Recognition of a DUF4164 helix by a helical minibinder

A long helix offers a binding partner no deep pocket. Its nonpolar side chains lie in a narrow strip interspersed with charged and polar groups, and a partner must shield the strip from water while accommodating those groups. The target in this case, a DUF4164 domain-containing protein from Hyphomicrobiales, posed that problem to a minibinder of 93 residues. All structures and binding effects described here were computed, and none was measured.

The target sequence was: MADATQDFVHELLRRFHQRVDKADASIRDLRHETSAIRLLTQACQSDINNVYTMLHQHEDRLDRIENRLELRELAEAQARFEPHP

The starting binder sequence was: GLNIDGFDLSTPEKRIAAIEEALDRLEAGIASIQRKMRRARAQPLSIRRRDGKSPPDELQAELNRTTSPEESEELVAQAAKDLGVFRRIVALL

Co-folded model of the target and the binder:
């Protein structure tokens, strides 16, 4: 019965091809996911850069406020030690 | 990467065993990549909530510890290359 041997080899090859086709489809899906990850990473990097820029701007504003407060405190201290004669 | 030169192909039975082992390795590699990509999607959100410190270098470092876009592309490209090698071996049978 040569049919039994051919049937075994045919079924084995069919199962191999099915597994290969599934692997191929999974790899295609992974390529699409990789593209989505790249876009998300680029958006996150842009957001991180924007936050960093905003933090620097706030730091500059705080420095200016502190400088103004220091000058006011100095002027008030000078007024205390120089009361009107 | 998959290297068929490391398999014993001397008899038909050994060829079938080599094909099954190579398929098992390919499928395991794909599953590992899928798991890494699911982690990469989840991790960046939790890292972003540590704002309040400059600079963003710490957030960038956490993003890089997951699978980067470049690393993800390389892993997928290697899996596709292994599949191509495997298809050539099957075609020779």
């Amino acid at each position: 019965m040569a049919d039994a041997t051919q049937d075994f080899v045919h079924e084995l090859l069919r199962r191999f091809h099915q597994r290969v086709d599934k692997a191929d489809a999974s790899i295609r899906d992974l390529r699409h996911e990789t593209s989505a990850i790249r876009l998300l990473t680029q958006a996150c990097q842009s957001d991180i850069n924007n936050v960093y820029t905003m933090l620097h701007q706030h730091e500059d504003r705080l420095d200016r406020i502190e400088n103004r407060l220091e000058l006011r405190e100095l002027a008030e201290a000078q007024a205390r030690f120089e009361p009107h004669p | 990467g998959l290297n068929i030169d490391g398999f014993d192909l001397s008899t038909p039975e050994k060829r079938i065993a080599a094909i099954e082992e190579a398929l098992d390795r390919l499928e395991a590699g794909i599953a590992s990549i899928q798991r890494k990509m699911r982690r990469a999607r989840a991790q960046p959100l939790s890292i972003r909530r540590r704002d309040g410190k400059s600079p963003p270098d710490e957030l960038q470092a956490e993003l890089n510890r997951t699978t980067s876009p470049e690393e993800s592309e390389e892993l997928v490209a290697q899996a596709a290359k292994d599949l191509g090698v495997f298809r050539r071996i099957v075609a020779l049978l």

The binder began with three helices at the interface. Its first followed the target from Leu12 to Ile37, its second met target Cys44, Ile48 and Tyr52, and its third ran back from target Thr41 to Val20. Salt bridges engaged target Arg19, Asp24 and Arg38. Each round made one or two swaps in the binder, starting from the best design so far, and was judged against that design.

The first round combined Ile19→Leu in the first helix with Pro56→Leu in the second, and was predicted to be harmless. Either isomer at position 19 lay against target Phe16. Leu56 kept the proline's contact with target Tyr52 and added target Ile48 and Val51, while binder Asp57 gained a hydrogen bond to the tyrosine. The wider coverage brought no computed advantage, and the starting design was retained.

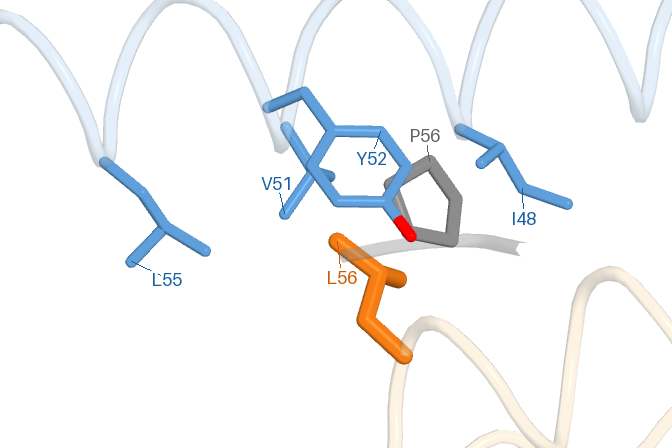
Pro56→Leu is shown with the old side chain in gray, the new one in orange, and target Ile48, Val51, Tyr52 and Leu55 in blue. Here and below, any dashes link polar atoms that lie close in one sampled model; a bond that most other predictions lack is treated as absent in the text.

Pro55→Leu in a loop and Pro69→Glu in the third helix were together expected to hurt. Pro55 had made no lasting contact, whereas Pro69 had rested against target Arg38 and Thr41. The variant could not be placed reliably on the target and was dropped. Its interface location made position 69 the likelier cause, although the swaps were not separated.

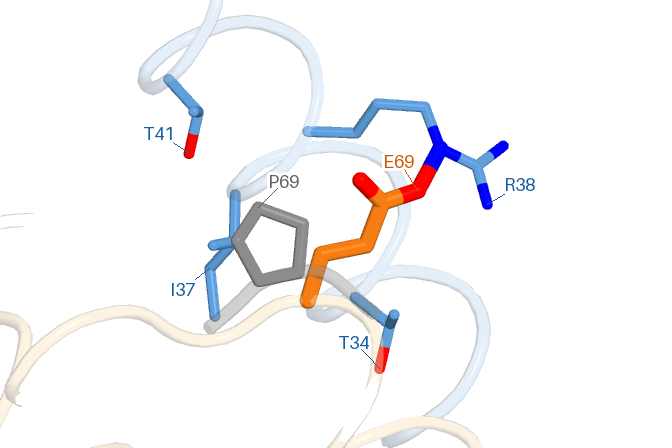
Pro69→Glu is shown with target Thr34, Ile37, Arg38 and Thr41.

Arg87→Lys, in the third helix, was computed to be neutral. Lysine preserved the contact with target Val20 but lost the arginine's salt bridge to target Asp24, suggesting that this ion pair contributed little. Arginine stayed.

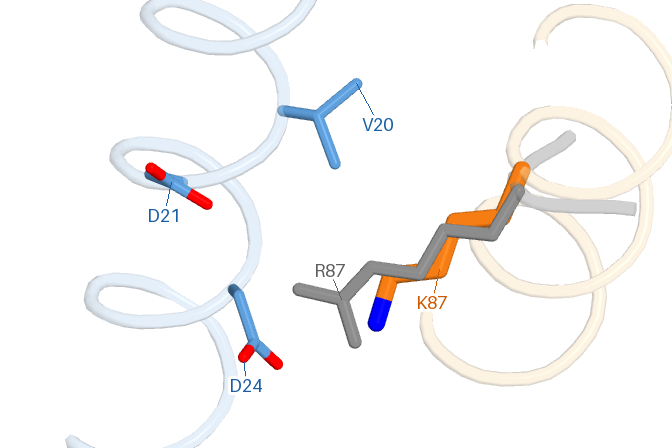
Arg87→Lys is shown with target Val20, Asp21 and Asp24.

The next round paired Leu26→Ile in the first helix with Ser72→Phe in the third, and was predicted to be very helpful. Position 26 only grazed target Ala23 before and after. Ser72 had scarcely reached target Thr34, but the phenyl ring lay against both that residue and target Ile37. Binder Pro69 also gained contact with that isoleucine, while binder Glu73 lost contact with the threonine. Burial of nonpolar surface by the ring was a plausible explanation, though this round alone could not divide the credit. Both swaps were carried forward.

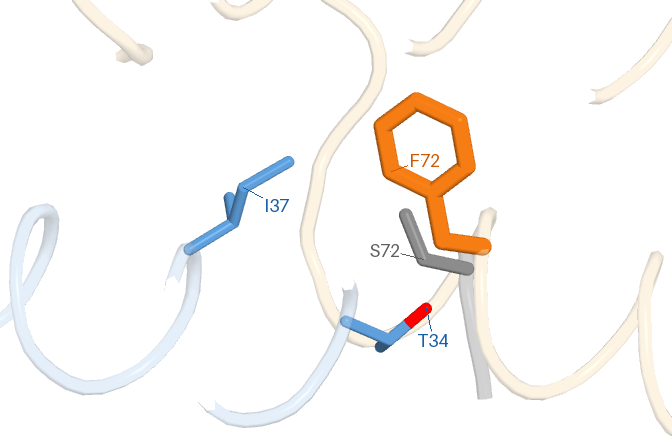
Ser72→Phe is shown with target Thr34 and Ile37.

Arg48→His, in the first helix, left the design about as likely to bind, by the model. Neither side chain engaged the target consistently, and the swap was not kept.

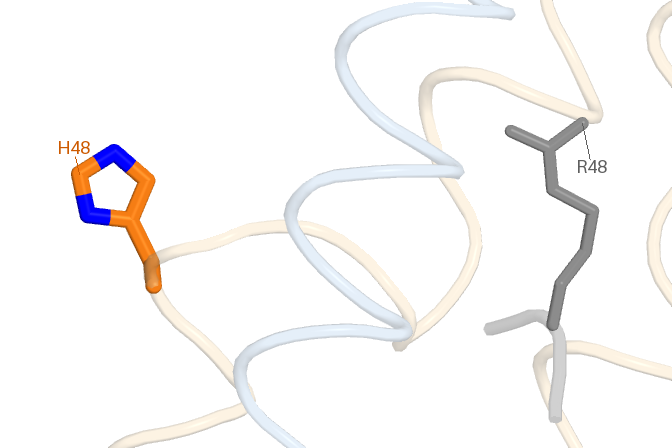
Arg48→His is shown with the old binder laid onto the new pose and no target residue near enough to draw.

Glu27→Trp in the first helix and Pro69→Arg in the third were computed to be strongly unfavorable as a pair. Glu27 had formed a salt bridge with target Arg19, and Pro69 had fitted against target Ile37, Arg38 and Thr41. No dependable binding arrangement emerged for the variant. Removing the ion pair or replacing the compact proline could each have been responsible, and both swaps were discarded.

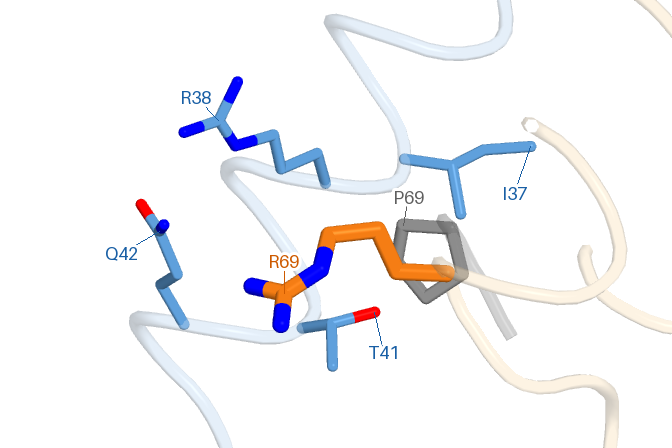
Pro69→Arg is shown with target Ile37, Arg38, Thr41 and Gln42.

Val76→Asp, in the third helix, was expected to hurt greatly. Valine had covered target Leu30 and Arg31. Aspartate formed a salt bridge with the arginine but gave up the leucine, and the binder shifted. New contacts appeared, including a salt bridge from binder Arg41 to target Glu33, but binder Met37 and Pro69 both lost target Ile37. The ion pairs apparently could not repay the cost of putting a carboxylate on a nonpolar patch, and valine remained.

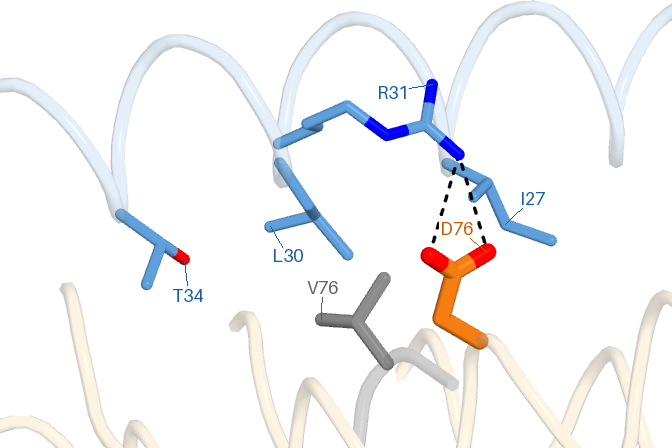
Val76→Asp is shown with target Ile27, Leu30, Arg31 and Thr34.

Arg50→Lys, in the first helix, was predicted to be harmless. It conserved the charge at a position where neither residue held a persistent target contact, and the best design so far was unchanged.

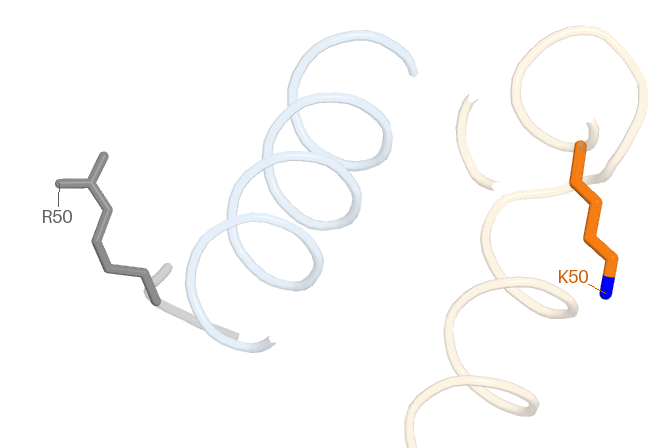
Arg50→Lys is shown with the old binder superposed on the new pose and no target residue within drawing range.

Phe72→Gln, in the third helix, made the design far less likely to bind, by the model. Glutamine only brushed target Thr34 and Ile37, which the ring had covered. Binder Met37 also lost target Ile37, and binder Pro69 lost target Arg38. Because Ile26 was still present, this single swap supported the inference that nonpolar bulk at position 72 underlay the earlier gain. Phenylalanine was retained.

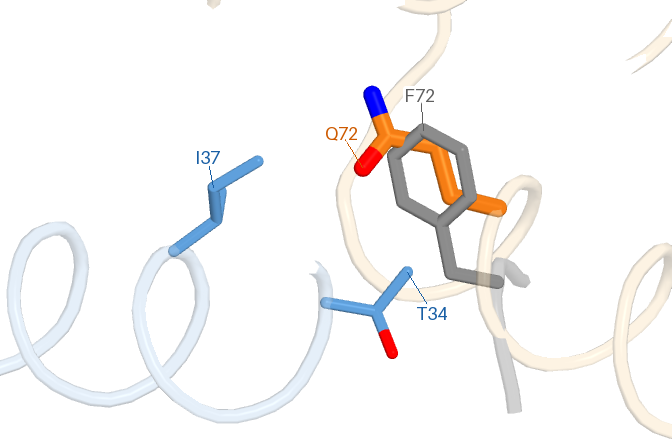
Phe72→Gln is shown with target Thr34 and Ile37.

Pro69→Asp, alone in the third helix, was predicted to be very harmful. Proline had met target Ile37, Arg38 and Thr41, whereas the variant had no trustworthy placement, despite offering a negative charge near the arginine. Since variants with either charge here had fared poorly, the site probably favored the small, rigid, nonpolar ring. Proline stayed.

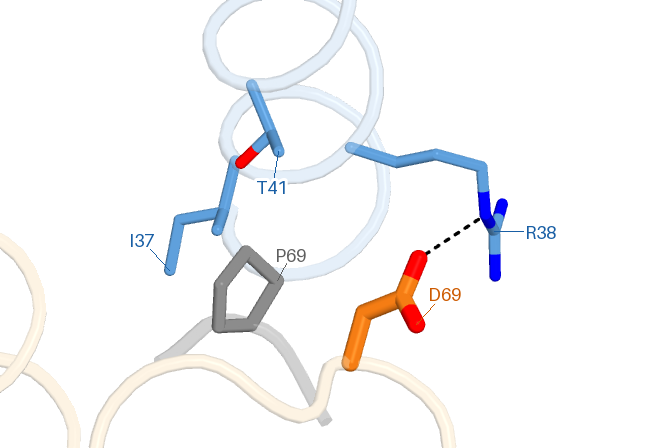
Pro69→Asp is shown with target Ile37, Arg38 and Thr41.

Leu83→Lys, farther along the third helix, was computed to be highly unfavorable. Leucine had lain against target Ala23 and Asp24. Lysine might in principle have paired with the aspartate, but the modelled complex was too uncertain to show new contacts. A loss of the leucine's close fit was one possible cause, and the swap was rejected.

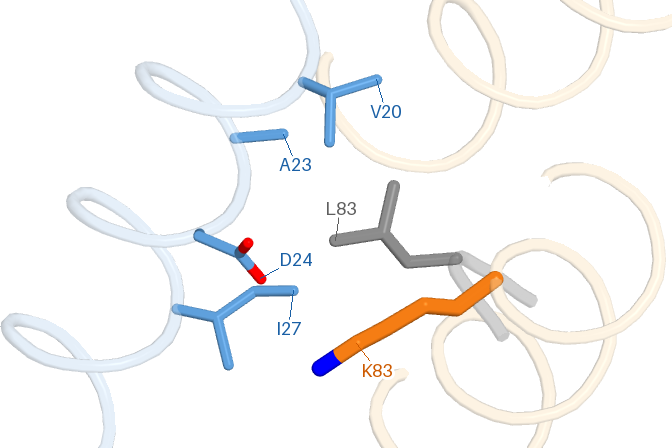
Leu83→Lys is shown with target Val20, Ala23, Asp24 and Ile27, the variant laid onto the earlier design's pose.

Ile30→Leu in the first helix, together with Ala79→Trp in the third, was expected to hurt considerably. Leu30 kept target Ala23 and Ile27 and added target Ser26, while Trp79 kept target Ile27 and added target Asp24. Farther away, however, binder Pro69 lost target Ile37 and Thr41. The large indole may have disturbed the seating of the third helix, though the leucine could not be excluded as a cause. Neither swap was kept.

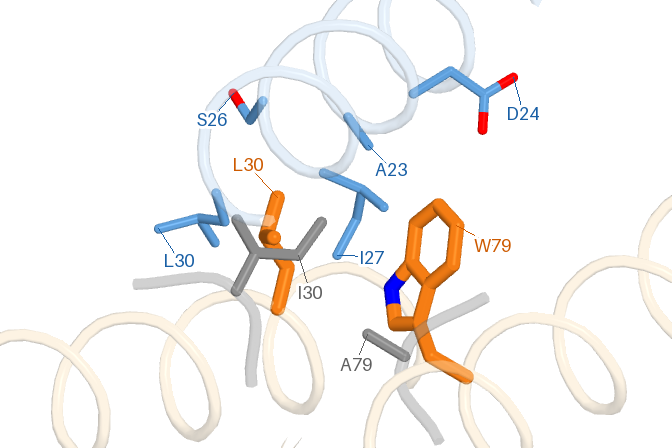
Ile30→Leu and Ala79→Trp are shown with target Ala23, Asp24, Ser26, Ile27 and Leu30.

Met37→Ser in the first helix and Phe72→Leu in the third were jointly computed to be neutral. Serine exchanged the methionine's contacts with target Leu30, Glu33 and Ile37 for a hydrogen bond to the glutamate. Leucine held target Thr34 but not Ile37. The contrast with glutamine suggested that nonpolar character mattered more than aromaticity at position 72, although the serine's hydrogen bond may have offset a loss. Met37 and Phe72 remained in the binder.

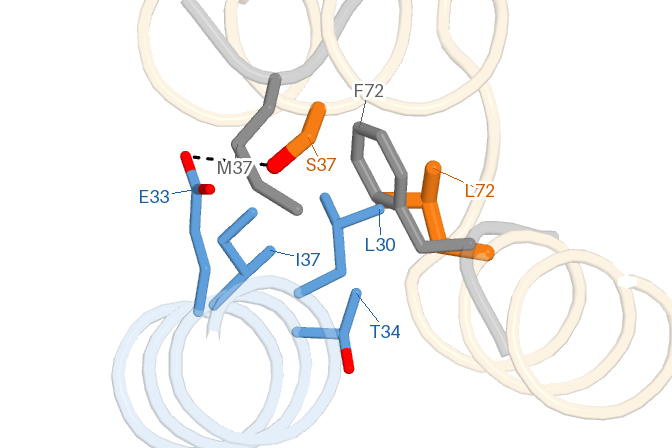
Met37→Ser and Phe72→Leu are shown with target Leu30, Glu33, Thr34 and Ile37.

Ser46→Ile and Arg50→Gln, both in the first helix, were expected to make little difference. Position 46 made no regular target contact in either form. Gln50 reached target Tyr52, which the arginine had not, but as in the first round extra contact in this region gave no predicted benefit. The pair was set aside.

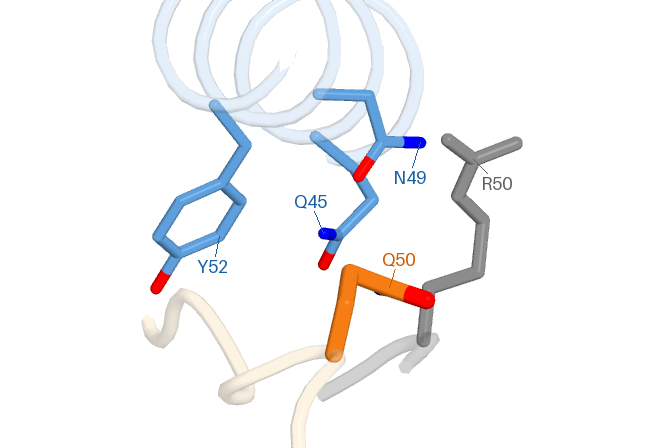
Arg50→Gln is shown with target Gln45, Asn49 and Tyr52.

Pro44→Arg, in the first helix, was predicted to be helpful. Proline had had no stable contact, whereas arginine stretched along target Ile37, Leu40 and Cys44 and hydrogen-bonded to target Thr41. Binder Arg48 and Gln60 gained target Ala43 and Ile48, respectively, though binder Phe72 lost target Thr34. Arginine's hydrocarbon stem and polar tip seemed well suited to this mixed surface, and removing a proline may also have regularized the helix. This variant became the best design so far.

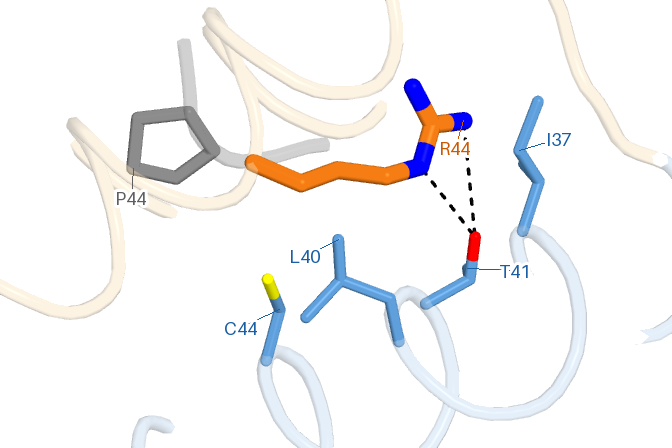
Pro44→Arg is shown with target Ile37, Leu40, Thr41 and Cys44.

Leu45→Arg in the first helix and Leu83→Arg in the third left predicted binding about the same. Position 45 lost target Leu40. Arg83 gave up target Ala23 and Ile27 but formed a salt bridge with target Asp24, and binder Ala79 and Ala80 also lost that isoleucine. Positive charge at position 83 was therefore not always harmful in the model. The difference from lysine might have reflected the guanidinium group, the accompanying swap or support from binder Arg44. Both leucines were retained.

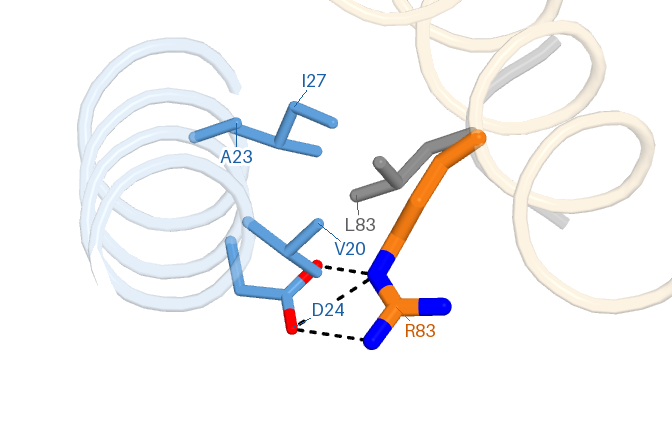
Leu83→Arg is shown with target Val20, Ala23, Asp24 and Ile27.

Leu45→Val and Leu63→Val, in the first and second helices, were predicted to be harmless. The leucines had covered target Leu40 and Cys44, respectively, while the shorter valines only skimmed target Leu40 and Ile48. Adjustments elsewhere may have compensated, as binder Phe72 regained target Thr34 and binder Asp51 parted from the like-charged target Asp47. The swaps were not adopted.

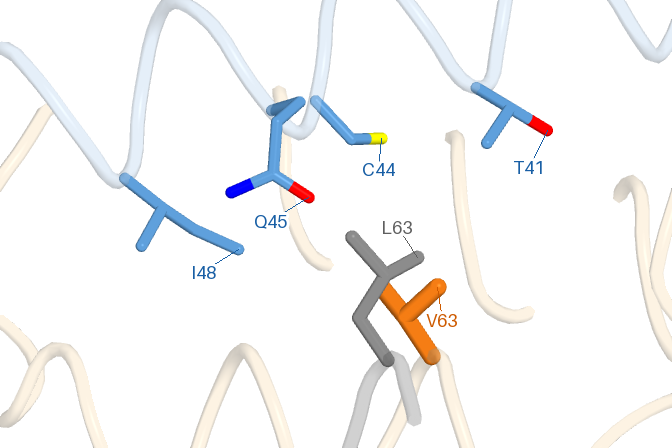
Leu63→Val is shown with target Thr41, Cys44, Gln45 and Ile48.

Asp51→Ala, in the loop after the first helix, was expected neither to help nor to hurt. Aspartate had sat close to target Asp47, while alanine made only glancing contact with target Asp47 and Val51. Any repulsion was perhaps weak, or its relief was balanced by lost contact. Aspartate stayed.

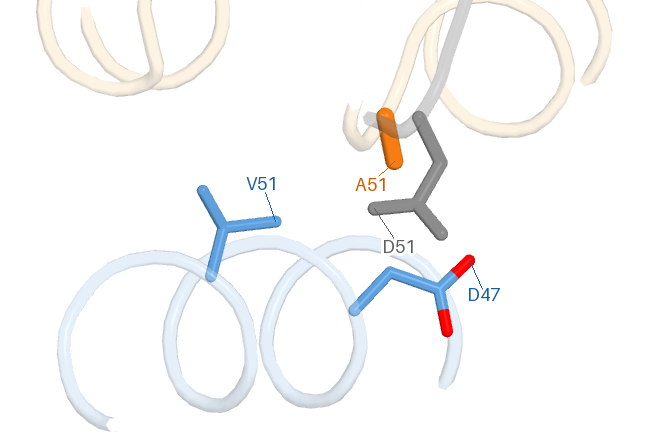
Asp51→Ala is shown with target Asp47 and Val51.

Ile19→Ala, in the first helix, was computed to be neutral. Alanine still met target Phe16, and binder Phe86 now touched that ring too, possibly making up for the lost bulk. The swap was not carried forward.

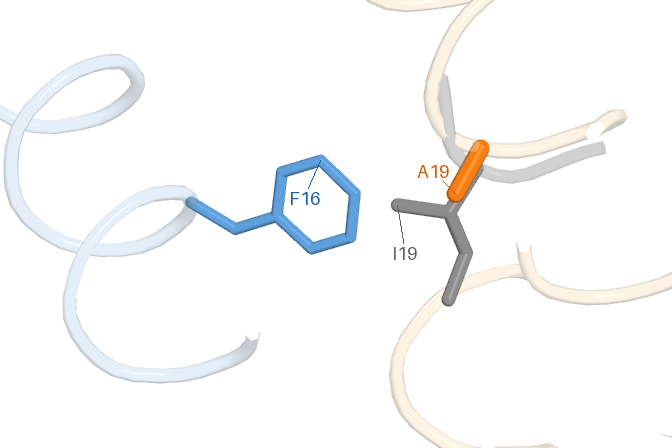
Ile19→Ala is shown with target Phe16.

The best design overall carried Leu26→Ile, Pro44→Arg and Ser72→Phe. By the model it was far more likely to bind than the starting design, and its interface was predicted with confidence.

Its sequence was: GLNIDGFDLSTPEKRIAAIEEALDRIEAGIASIQRKMRRARAQRLSIRRRDGKSPPDELQAELNRTTSPEEFEELVAQAAKDLGVFRRIVALL

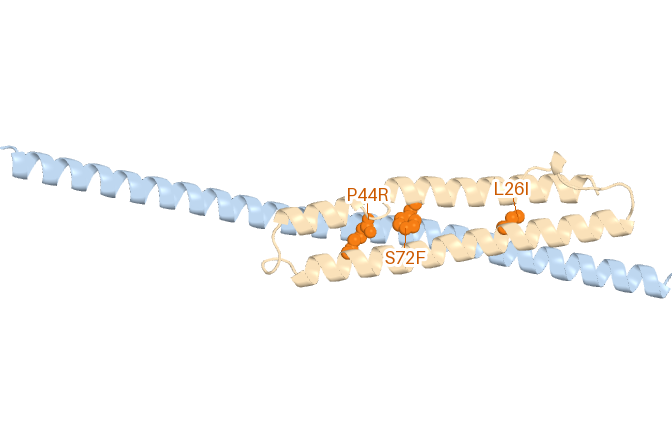
The whole final complex is shown with the target in pale blue, the binder in pale orange, and the side chains changed by Leu26→Ile, Pro44→Arg and Ser72→Phe as orange spheres.

The predictions favored close, largely nonpolar coverage of the target from Leu30 to Cys44. On the binder, this meant a compact proline at 69, a substantial nonpolar side chain such as phenylalanine at 72, a small nonpolar one such as valine at 76, and an arginine at 44 that combined surface contact with a hydrogen bond to target Thr41. Leucine suited position 83, where arginine was tolerated in one combination. In the modelled complex, binder Ile30 and Ala79 flanked target Ile27, and acidic side chains paired with target Arg19 and Arg38, although these contributions were never isolated. Binder positions 19, 45, 51, 56, 63 and 87 accepted the alternatives tried.

The predictions disfavored charged replacements at binder position 69, serine or glutamine at 72, aspartate at 76, lysine at 83, and tryptophan at 79 combined with leucine at 30. Added contacts and salt bridges did not in themselves improve predicted binding, which appeared to depend more on keeping the binder's third helix seated along the target's nonpolar strip.